Client: My target is a DUF192 domain-containing protein from Pseudomonadaceae, and my binder is a nanobody.

Target sequence: MKSIAYALAVGALLATSVPVTGATQTIRLGDTEFAMEVVADPDSRRQGLMGRESLPFGSGMLFDFPINTRPAIWMHNMVISLDLVFVAADGRIAHVFPEVPPCADLPCAVYQAAEPLRWVFELPAGSVDKLGLKVGDNLDLSVLPATPPPN

Starting design: QVQLVESGGGSVQAGGSLRLSCVASGDIRIIFNMGWFRQAPGKEREGVAALSRVFGSTYYADSVKGRFTVSLDNAKNTVYLQMNSLKPEDTALYYCAASDPFGIGGLNADEYFYWGQGTQVTVSA

The two are predicted to dock like this:
């Protein structure tokens, strides 16, 4: 009597991914993979990390700017300190502002690119030093969209 | 907080002129860009003219180039829109808008975070 094994092929559950505006992307910084929240529209860029009481090492926010933009960042309504890393479209680190403090009361200091740049990384304060990131380093951003957001 | 108050709207015959004013008050030192937007009934809001306070750049919609001029009086915290050679198609509610450092300016309304209540411009044929 040959046993017919009924293999119920349970189809592999495809990991359900829900596309999320401002989706998280994994970016390698130094020897560490960071979970970066990507913000590419005007409202989400302006909101940034305001009101966040913590940002663990290995997490951050990545600002994606339209073409020919000189990004400007301030710390108004922040409650934590950050490292700011300004990055060209090709992944070159152009400027670093380490340990920038929160600002509760206007006027706030403005940290602005001296040239058109596509990316700003907001990282936990001290990350730049811990990762060994320096001006002139090239980040591998190949997982990010090639086309900048519309103006 | 920034407050914007428009004035200078009204009715005019085609070929005429109007000058709109927008006075900014409050935390005005944060203002990087100021601009004029308009919305006609049944149409989407569109950028008309804008300027960067920081860089001095100006932007104009193609439909208004050569007829409209945007300018800024920093001493009065006032942006102006001089509208010449007005056409019936310019009939709309005109809004003043401003951005803080996170707004990149230009004619995209989504880059502006502070808005006035608007002033009506009506151009008769």
């Amino acid at each position: 009597m040959k046993s017919i094994a009924y293999a119920l092929a349970v189809g592999a559950l495809l990991a359900t991914s829900v596309p999320v505006t401002g989706a998280t992307q994994t970016i390698r910084l130094g020897d560490t993979e960071f979970a970066m929240e990507v913000v590419a529209d005007p409202d989400s860029r302006r909101q940034g990390l305001m009101g966040r009481e913590s940002l663990p090492f290995g997490s951050g926010m990545l600002f994606d700017f339209p073409i020919n933009t000189r990004p400007a960042i301030w710390m108004h309504n922040m409650v934590i300190s950050l490292d700011l890393v300004f990055v060209a479209a090709d992944g070159r680190i152009a400027h670093v502002f380490p340990e920038v403090p929160p600002c509760a009361d206007l006027p706030c200091a403005v940290y602005q690119a001296a040239e058109p740049l596509r990316w700003v990384f907001e990282l936990p304060a001290g990350s730049v030093d811990k990762l060994g990131l320096k001006v002139g380093d090239n980040l591998d951003l190949s997982v990010l969209p090639a086309t900048p957001p519309p103006n | 907080q920034v407050q914007l108050v428009e004035s200078g709207g009204g009715s005019v015959q085609a070929g005429g002129s109007l000058r709109l004013s927008c006075v900014a008050s409050g935390d005005i030192r944060i203002i990087f860009n100021m601009g004029w937007f308009r919305q006609a009934p049944g149409k989407e809001r569109e950028g008309v003219a804008a300027l960067s306070r920081v860089f001095g750049s100006t932007y104009y919609a193609d439909s208004v180039k050569g007829r409209f001029t945007v300018s800024l009086d920093n001493a009065k915290n006032t942006v102006y829109l001089q509208m010449n050679s007005l056409k019936p198609e310019d009939t709309a509610l005109y809004y003043c808008a401003a951005s803080d450092p996170f707004g990149i300016g230009g004619l995209n309304a989504d880059e502006y975070f502070y808005w006035g209540q608007g002033t009506q411009v009506t151009v008769s044929a």

How does the nanobody sit?

Consultant: The structures and binding effects discussed here are all computed, not measured. CDR3 supplies most of the interface. Its Asp100 and Glu111 form salt bridges with Arg46 and Arg45, respectively, on a target helix, while its Pro101 rests against Trp74 and Val110 in the target's loops. CDR1 reaches target Trp74, Leu106 and Val110, and CDR2 meets target Arg70 and Gln112.

Client: The first step makes I30R and F102S in the binder. Ile30 touches target Trp74 and Leu106, and Phe102 touches target Arg45, Arg46, Ile73 and Trp74. Could these replacements weaken the interaction?

Consultant: Unlikely; they are predicted to strengthen it, and both enter the running best. Arg30 keeps the same partners, while Ser102 touches only target Arg46. Perhaps the phenyl ring is crowded there, or arginine's long chain fits better, but neither replacement can be credited alone.

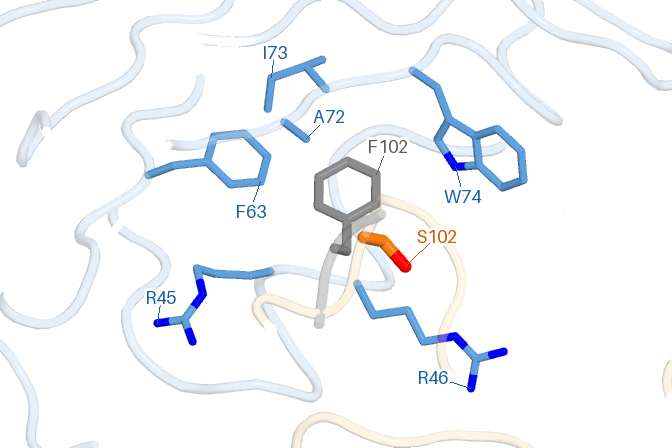
F102S near target Arg45, Arg46, Ile73 and Trp74, with the old side chain gray, the new one orange and target residues blue. Only one of the repeated predictions is pictured each time, with dashes for its possible hydrogen bonds; some don't hold up in repeat predictions, and the text doesn't count them.

Client: Binder Arg30 lies against target Trp74 and Leu106, and binder Asp100 pairs with target Arg46 and touches Trp74. Real talk, are R30Y and D100P bad news for binding?

Consultant: Yes, predicted binding suffers badly, so neither stays. No reliable pose emerges to show new contacts. Proline removes the salt bridge's negative charge and may distort CDR3, though the tyrosine could also contribute.

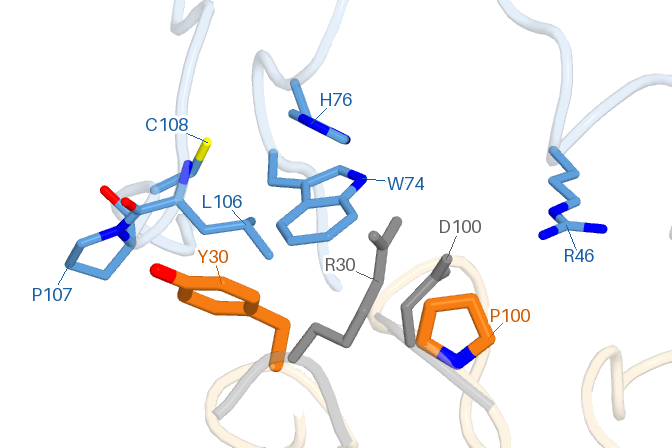
R30Y and D100P laid onto the earlier pose, near target Arg46, Trp74 and Leu106.

Client: Binder Asp110 touches Pro42 on the target helix. If D110S were adopted, would it be worth keeping?

Consultant: Not especially; predicted binding barely changes, and Asp110 stays. Serine still meets Pro42, which suggests this contact does not need a charge.

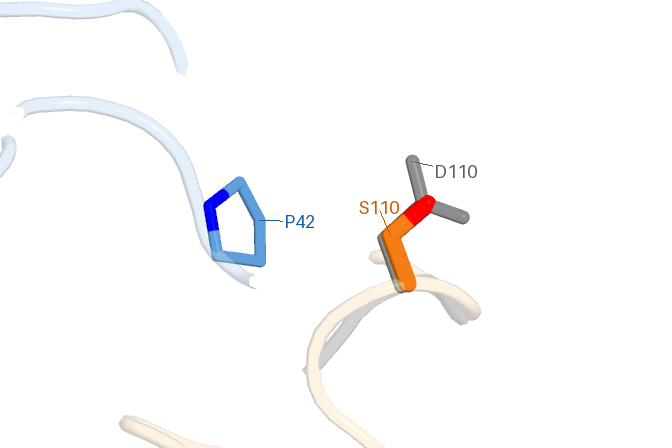
D110S beside target Pro42.

Client: Binder Phe113 rests on target Arg46. Could F113W weaken the interaction?

Consultant: Unlikely; it is expected to strengthen it, and Trp113 joins the running best. It keeps target Arg46 and reaches Pro42 as well. The broader indole ring probably covers more of the helix, and aromatic faces suit arginine's flat, charged end.

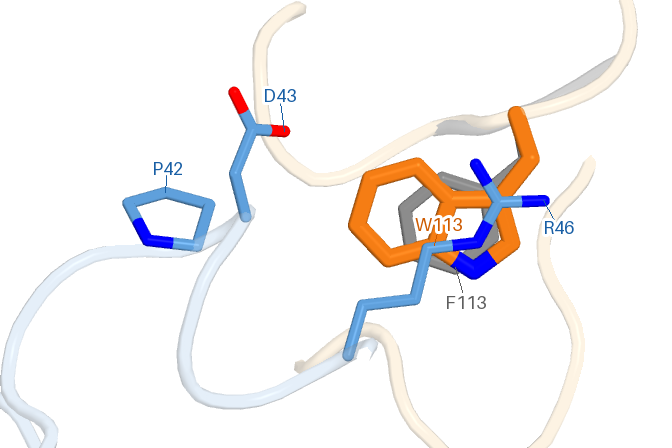
F113W beside target Pro42, Asp43 and Arg46.

Client: Gly103 in CDR3 has no lasting contact with the target. Is G103L bad news for binding?

Consultant: Yes, computed binding falls sharply, with no dependable pose, so Gly103 stays. Lost contacts cannot explain this. The loop may need glycine's backbone freedom or lack room for leucine.

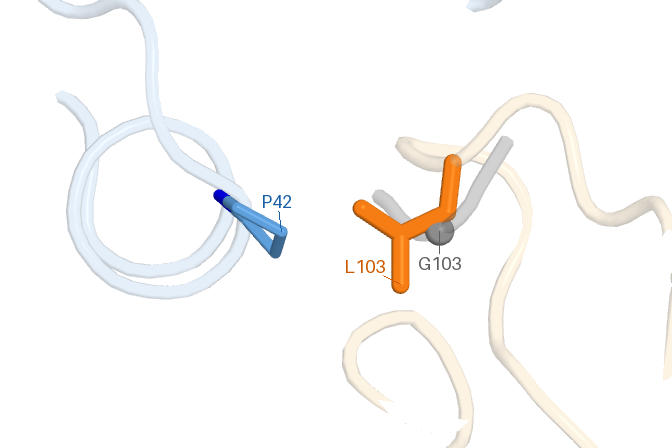
G103L laid onto the earlier pose, near target Pro42.

Client: Binder Ile104 touches target Phe65, Pro66 and Thr69, while binder Gly106 has no regular partner. Would I104V and G106N be worth keeping?

Consultant: Yes, predicted binding improves, and both enter the running best. Val104 keeps Phe65 and Thr69 but lets go of Pro66, and Asn106 meets target Asn151. The added polar contact may help, as may the smaller hydrophobic side chain; this step does not separate them.

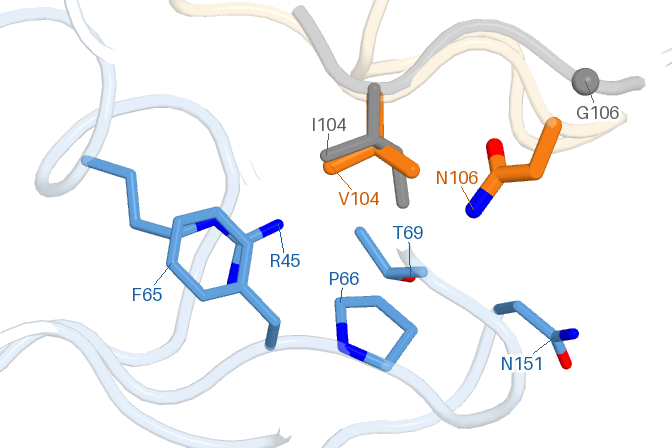
I104V and G106N near target Phe65, Pro66, Thr69 and Asn151.

Client: Tyr59 in CDR2 only grazes target Asn68. Could Y59F weaken the interaction?

Consultant: Unlikely; it is predicted to stay similar, and Tyr59 remains. Phenylalanine loses that faint contact, so the hydroxyl seems to contribute little.

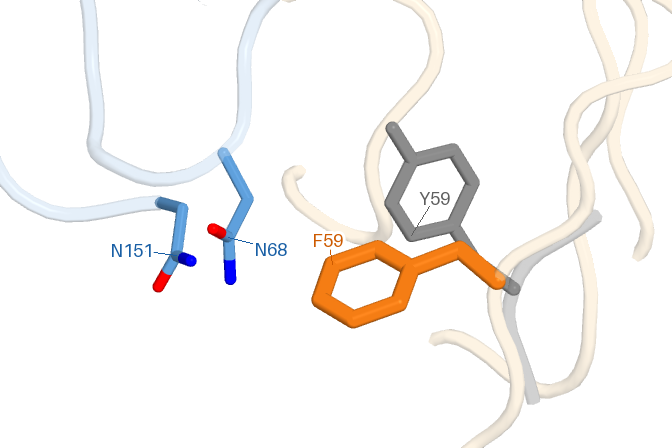
Y59F near target Asn68 and Asn151.

Client: Binder Pro101 sits against target Trp74 and Val110, and binder Asp110 against target Pro42. Frankly, is P101N with D110E bad news?

Consultant: Yes, modelled binding suffers greatly, and both are dropped. The variant cannot be placed with confidence. Since binder position 110 tolerates serine, I suspect the polar asparagine facing a hydrophobic patch, though the pair leaves that open.

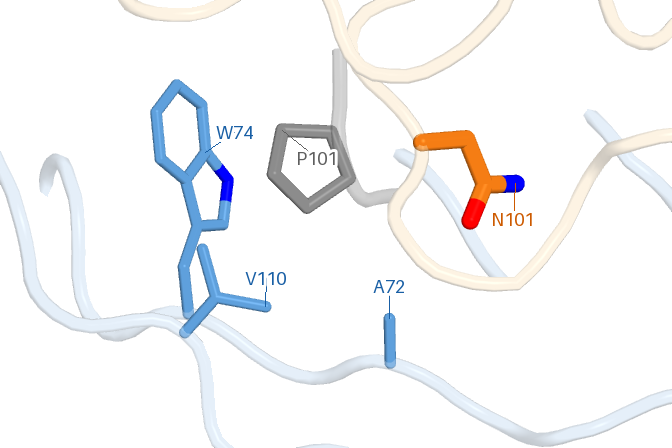
P101N laid onto the earlier pose, near target Ala72, Trp74 and Val110.

Client: Val54 in CDR2 touches target Gln112, and binder Pro101 again has target Trp74 and Val110. If V54G and P101T were adopted, would they be worth keeping?

Consultant: No, predicted binding declines steeply, so the running best stands. Gly54 makes no lasting contact, and Thr101 touches target Arg46 in place of Trp74 and Val110. Lost packing at either site could be responsible.

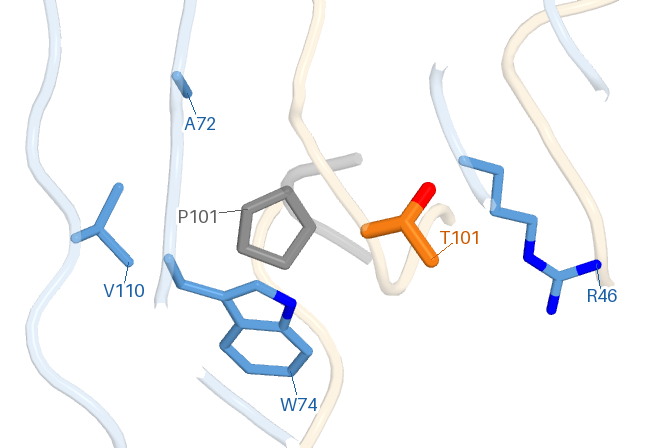
P101T near target Arg46, Ala72, Trp74 and Val110.

Client: Take binder Pro101, on that same hydrophobic patch, and Asp110, on target Pro42. Could P101W with D110G weaken the interaction?

Consultant: Yes, it is predicted to weaken it severely, and neither is kept. There is no trustworthy pose to inspect. Tryptophan is hydrophobic but may be too bulky, and losing a proline while gaining a glycine could loosen CDR3.

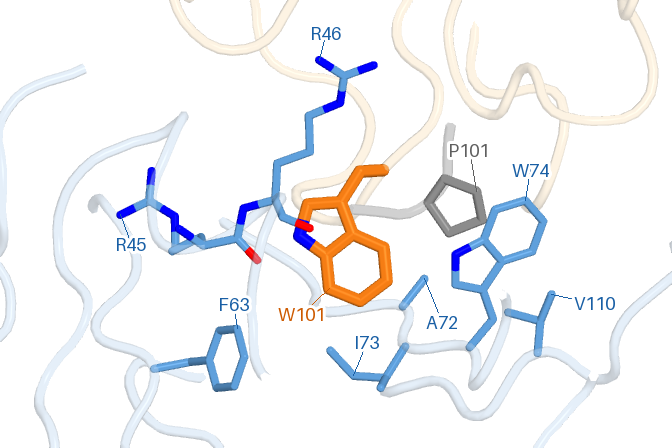
P101W among target Arg45, Arg46, Trp74 and Val110.

Client: In the running best, binder Asp100 now touches only target Trp74. Is D100W bad news for binding?

Consultant: Yes, expected binding drops heavily, and Asp100 stays. With no settled pose, I can only infer that this site prefers a small or acidic residue near target Arg46. That would also fit the earlier result with proline, which lacks the charge and constrains the backbone.

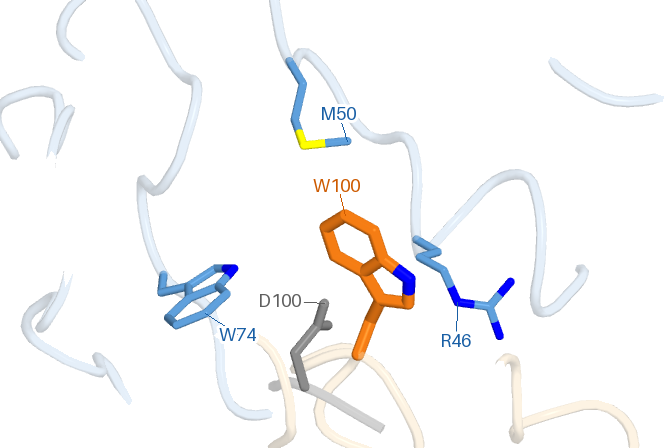
D100W near target Arg46, Met50 and Trp74.

Client: Binder Asn106 rests against target Asn151. Would N106D be worth keeping?

Consultant: No, predicted binding declines sharply, so Asn106 stays. Aspartate only brushes Asn151, although binder Asp27 gains a contact with target Leu106. The two side chains are nearly the same size, so the likely cost is the negative charge or the loss of the amide's hydrogen-bond donor.

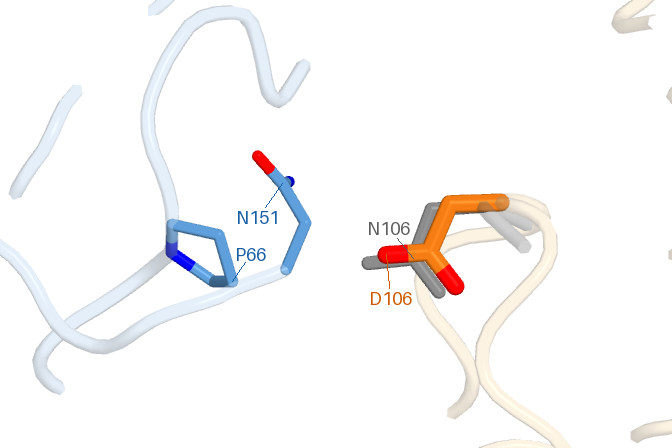
N106D near target Pro66 and Asn151.

Client: Binder Pro101 meets target Trp74 and Val110, and binder Trp113 currently leans on target Arg46. Could P101E with W113E weaken the interaction?

Consultant: Yes, the prediction is much weaker binding with no clear pose, and both are set aside. Glutamates might seem suited to a helix bearing arginines, but charge apparently cannot make up for the packing of these rings.

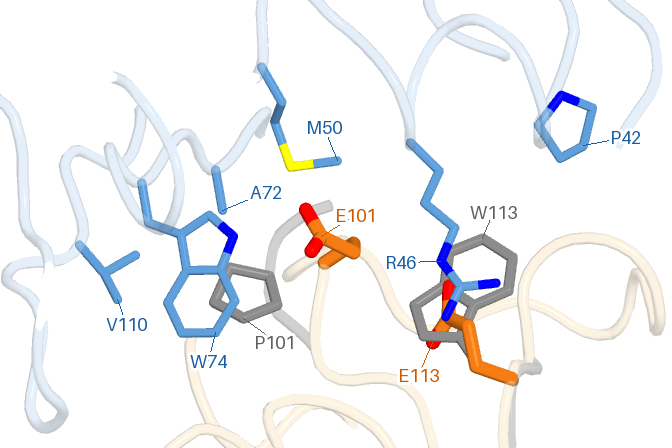
P101E and W113E laid onto the earlier pose, near target Arg46, Trp74 and Val110.

Client: Binder Tyr59 skims target Asn68, and binder Pro101 has its usual Trp74 and Val110 contacts. Real talk, is Y59L with P101Q bad news?

Consultant: Yes, computed binding suffers badly, and the running best is unchanged. The pose is too uncertain to give contacts. Every variant lacking Pro101 fares poorly, which points to its compact, rigid ring, but each also carries another replacement.

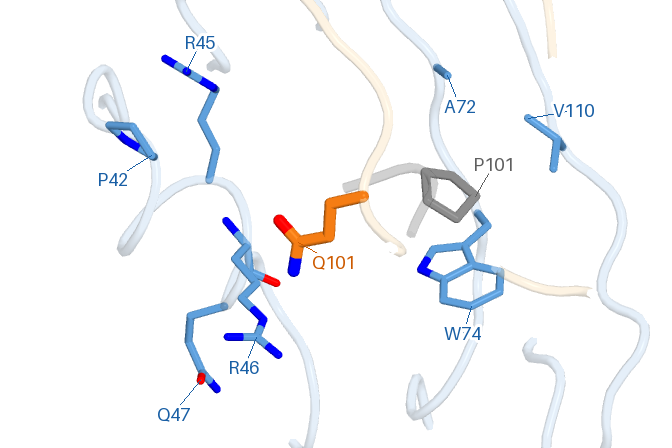
P101Q laid onto the earlier pose, near target Arg46, Trp74 and Val110.

Client: Binder Val54 touches target Gln112, while binder Glu111 touches target Pro42 and forms a salt bridge with Arg45. If V54E and E111Q were adopted, would they be worth keeping?

Consultant: Not especially; predicted binding hardly moves, and neither is carried forward. Glu54 only grazes Gln112, and Gln111 keeps Pro42 without the salt bridge. Binder Asn108 gains a hydrogen bond to the backbone of target Asn151, which may offset those losses.

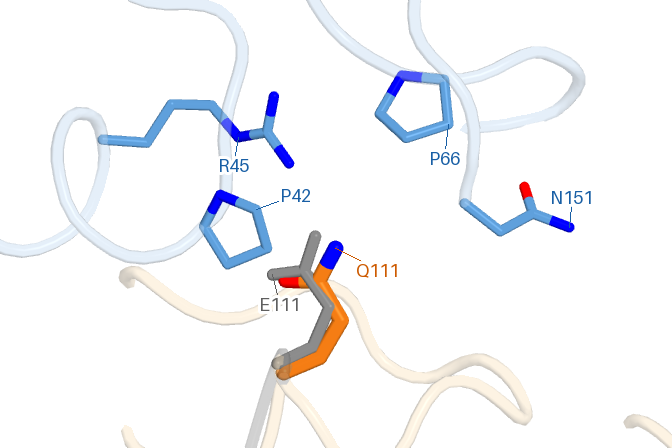
E111Q near target Pro42, Arg45, Pro66 and Asn151.

Client: Which design comes out best overall?

Consultant: The one carrying I30R, F102S, I104V, G106N and F113W. It is predicted to bind far better than the start, with a confidently modelled interface.

Final design: QVQLVESGGGSVQAGGSLRLSCVASGDIRRIFNMGWFRQAPGKEREGVAALSRVFGSTYYADSVKGRFTVSLDNAKNTVYLQMNSLKPEDTALYYCAASDPSGVGNLNADEYWYWGQGTQVTVSA

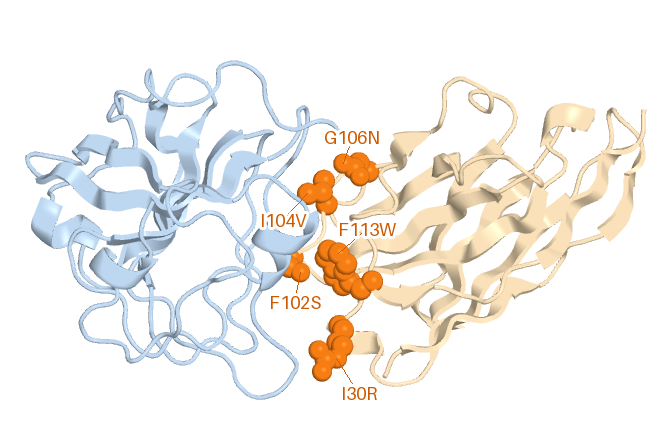
The whole final complex, with the target pale blue, the binder pale orange and side chains that differ from the start as orange spheres.

Client: So what does this target want from a binder?

Consultant: The predictions favor a CDR3 with compact residues at its center: Asp100 and Pro101 against target Trp74, the proline also on Val110, followed by Ser102 and Gly103. They favor hydrophobic Val104 on target Phe65 and Thr69, and a neutral amide at binder position 106 beside target Asn151. On the target helix, they favor a large aromatic at binder position 113 against Arg46. In CDR1, Arg29 and Arg30 hold target Leu106, while Phe32 covers target Ala72 and Val110. The gains involving binder positions 30, 102 and 104 come from paired replacements, so those preferences are less certain.

Binder positions 54, 59, 110 and 111 each tolerate at least one change, even one that loses the salt bridge to target Arg45. The predictions argue against bulk at binder positions 100 and 103, a negative charge at 106 and, on the evidence of paired replacements, giving up Pro101.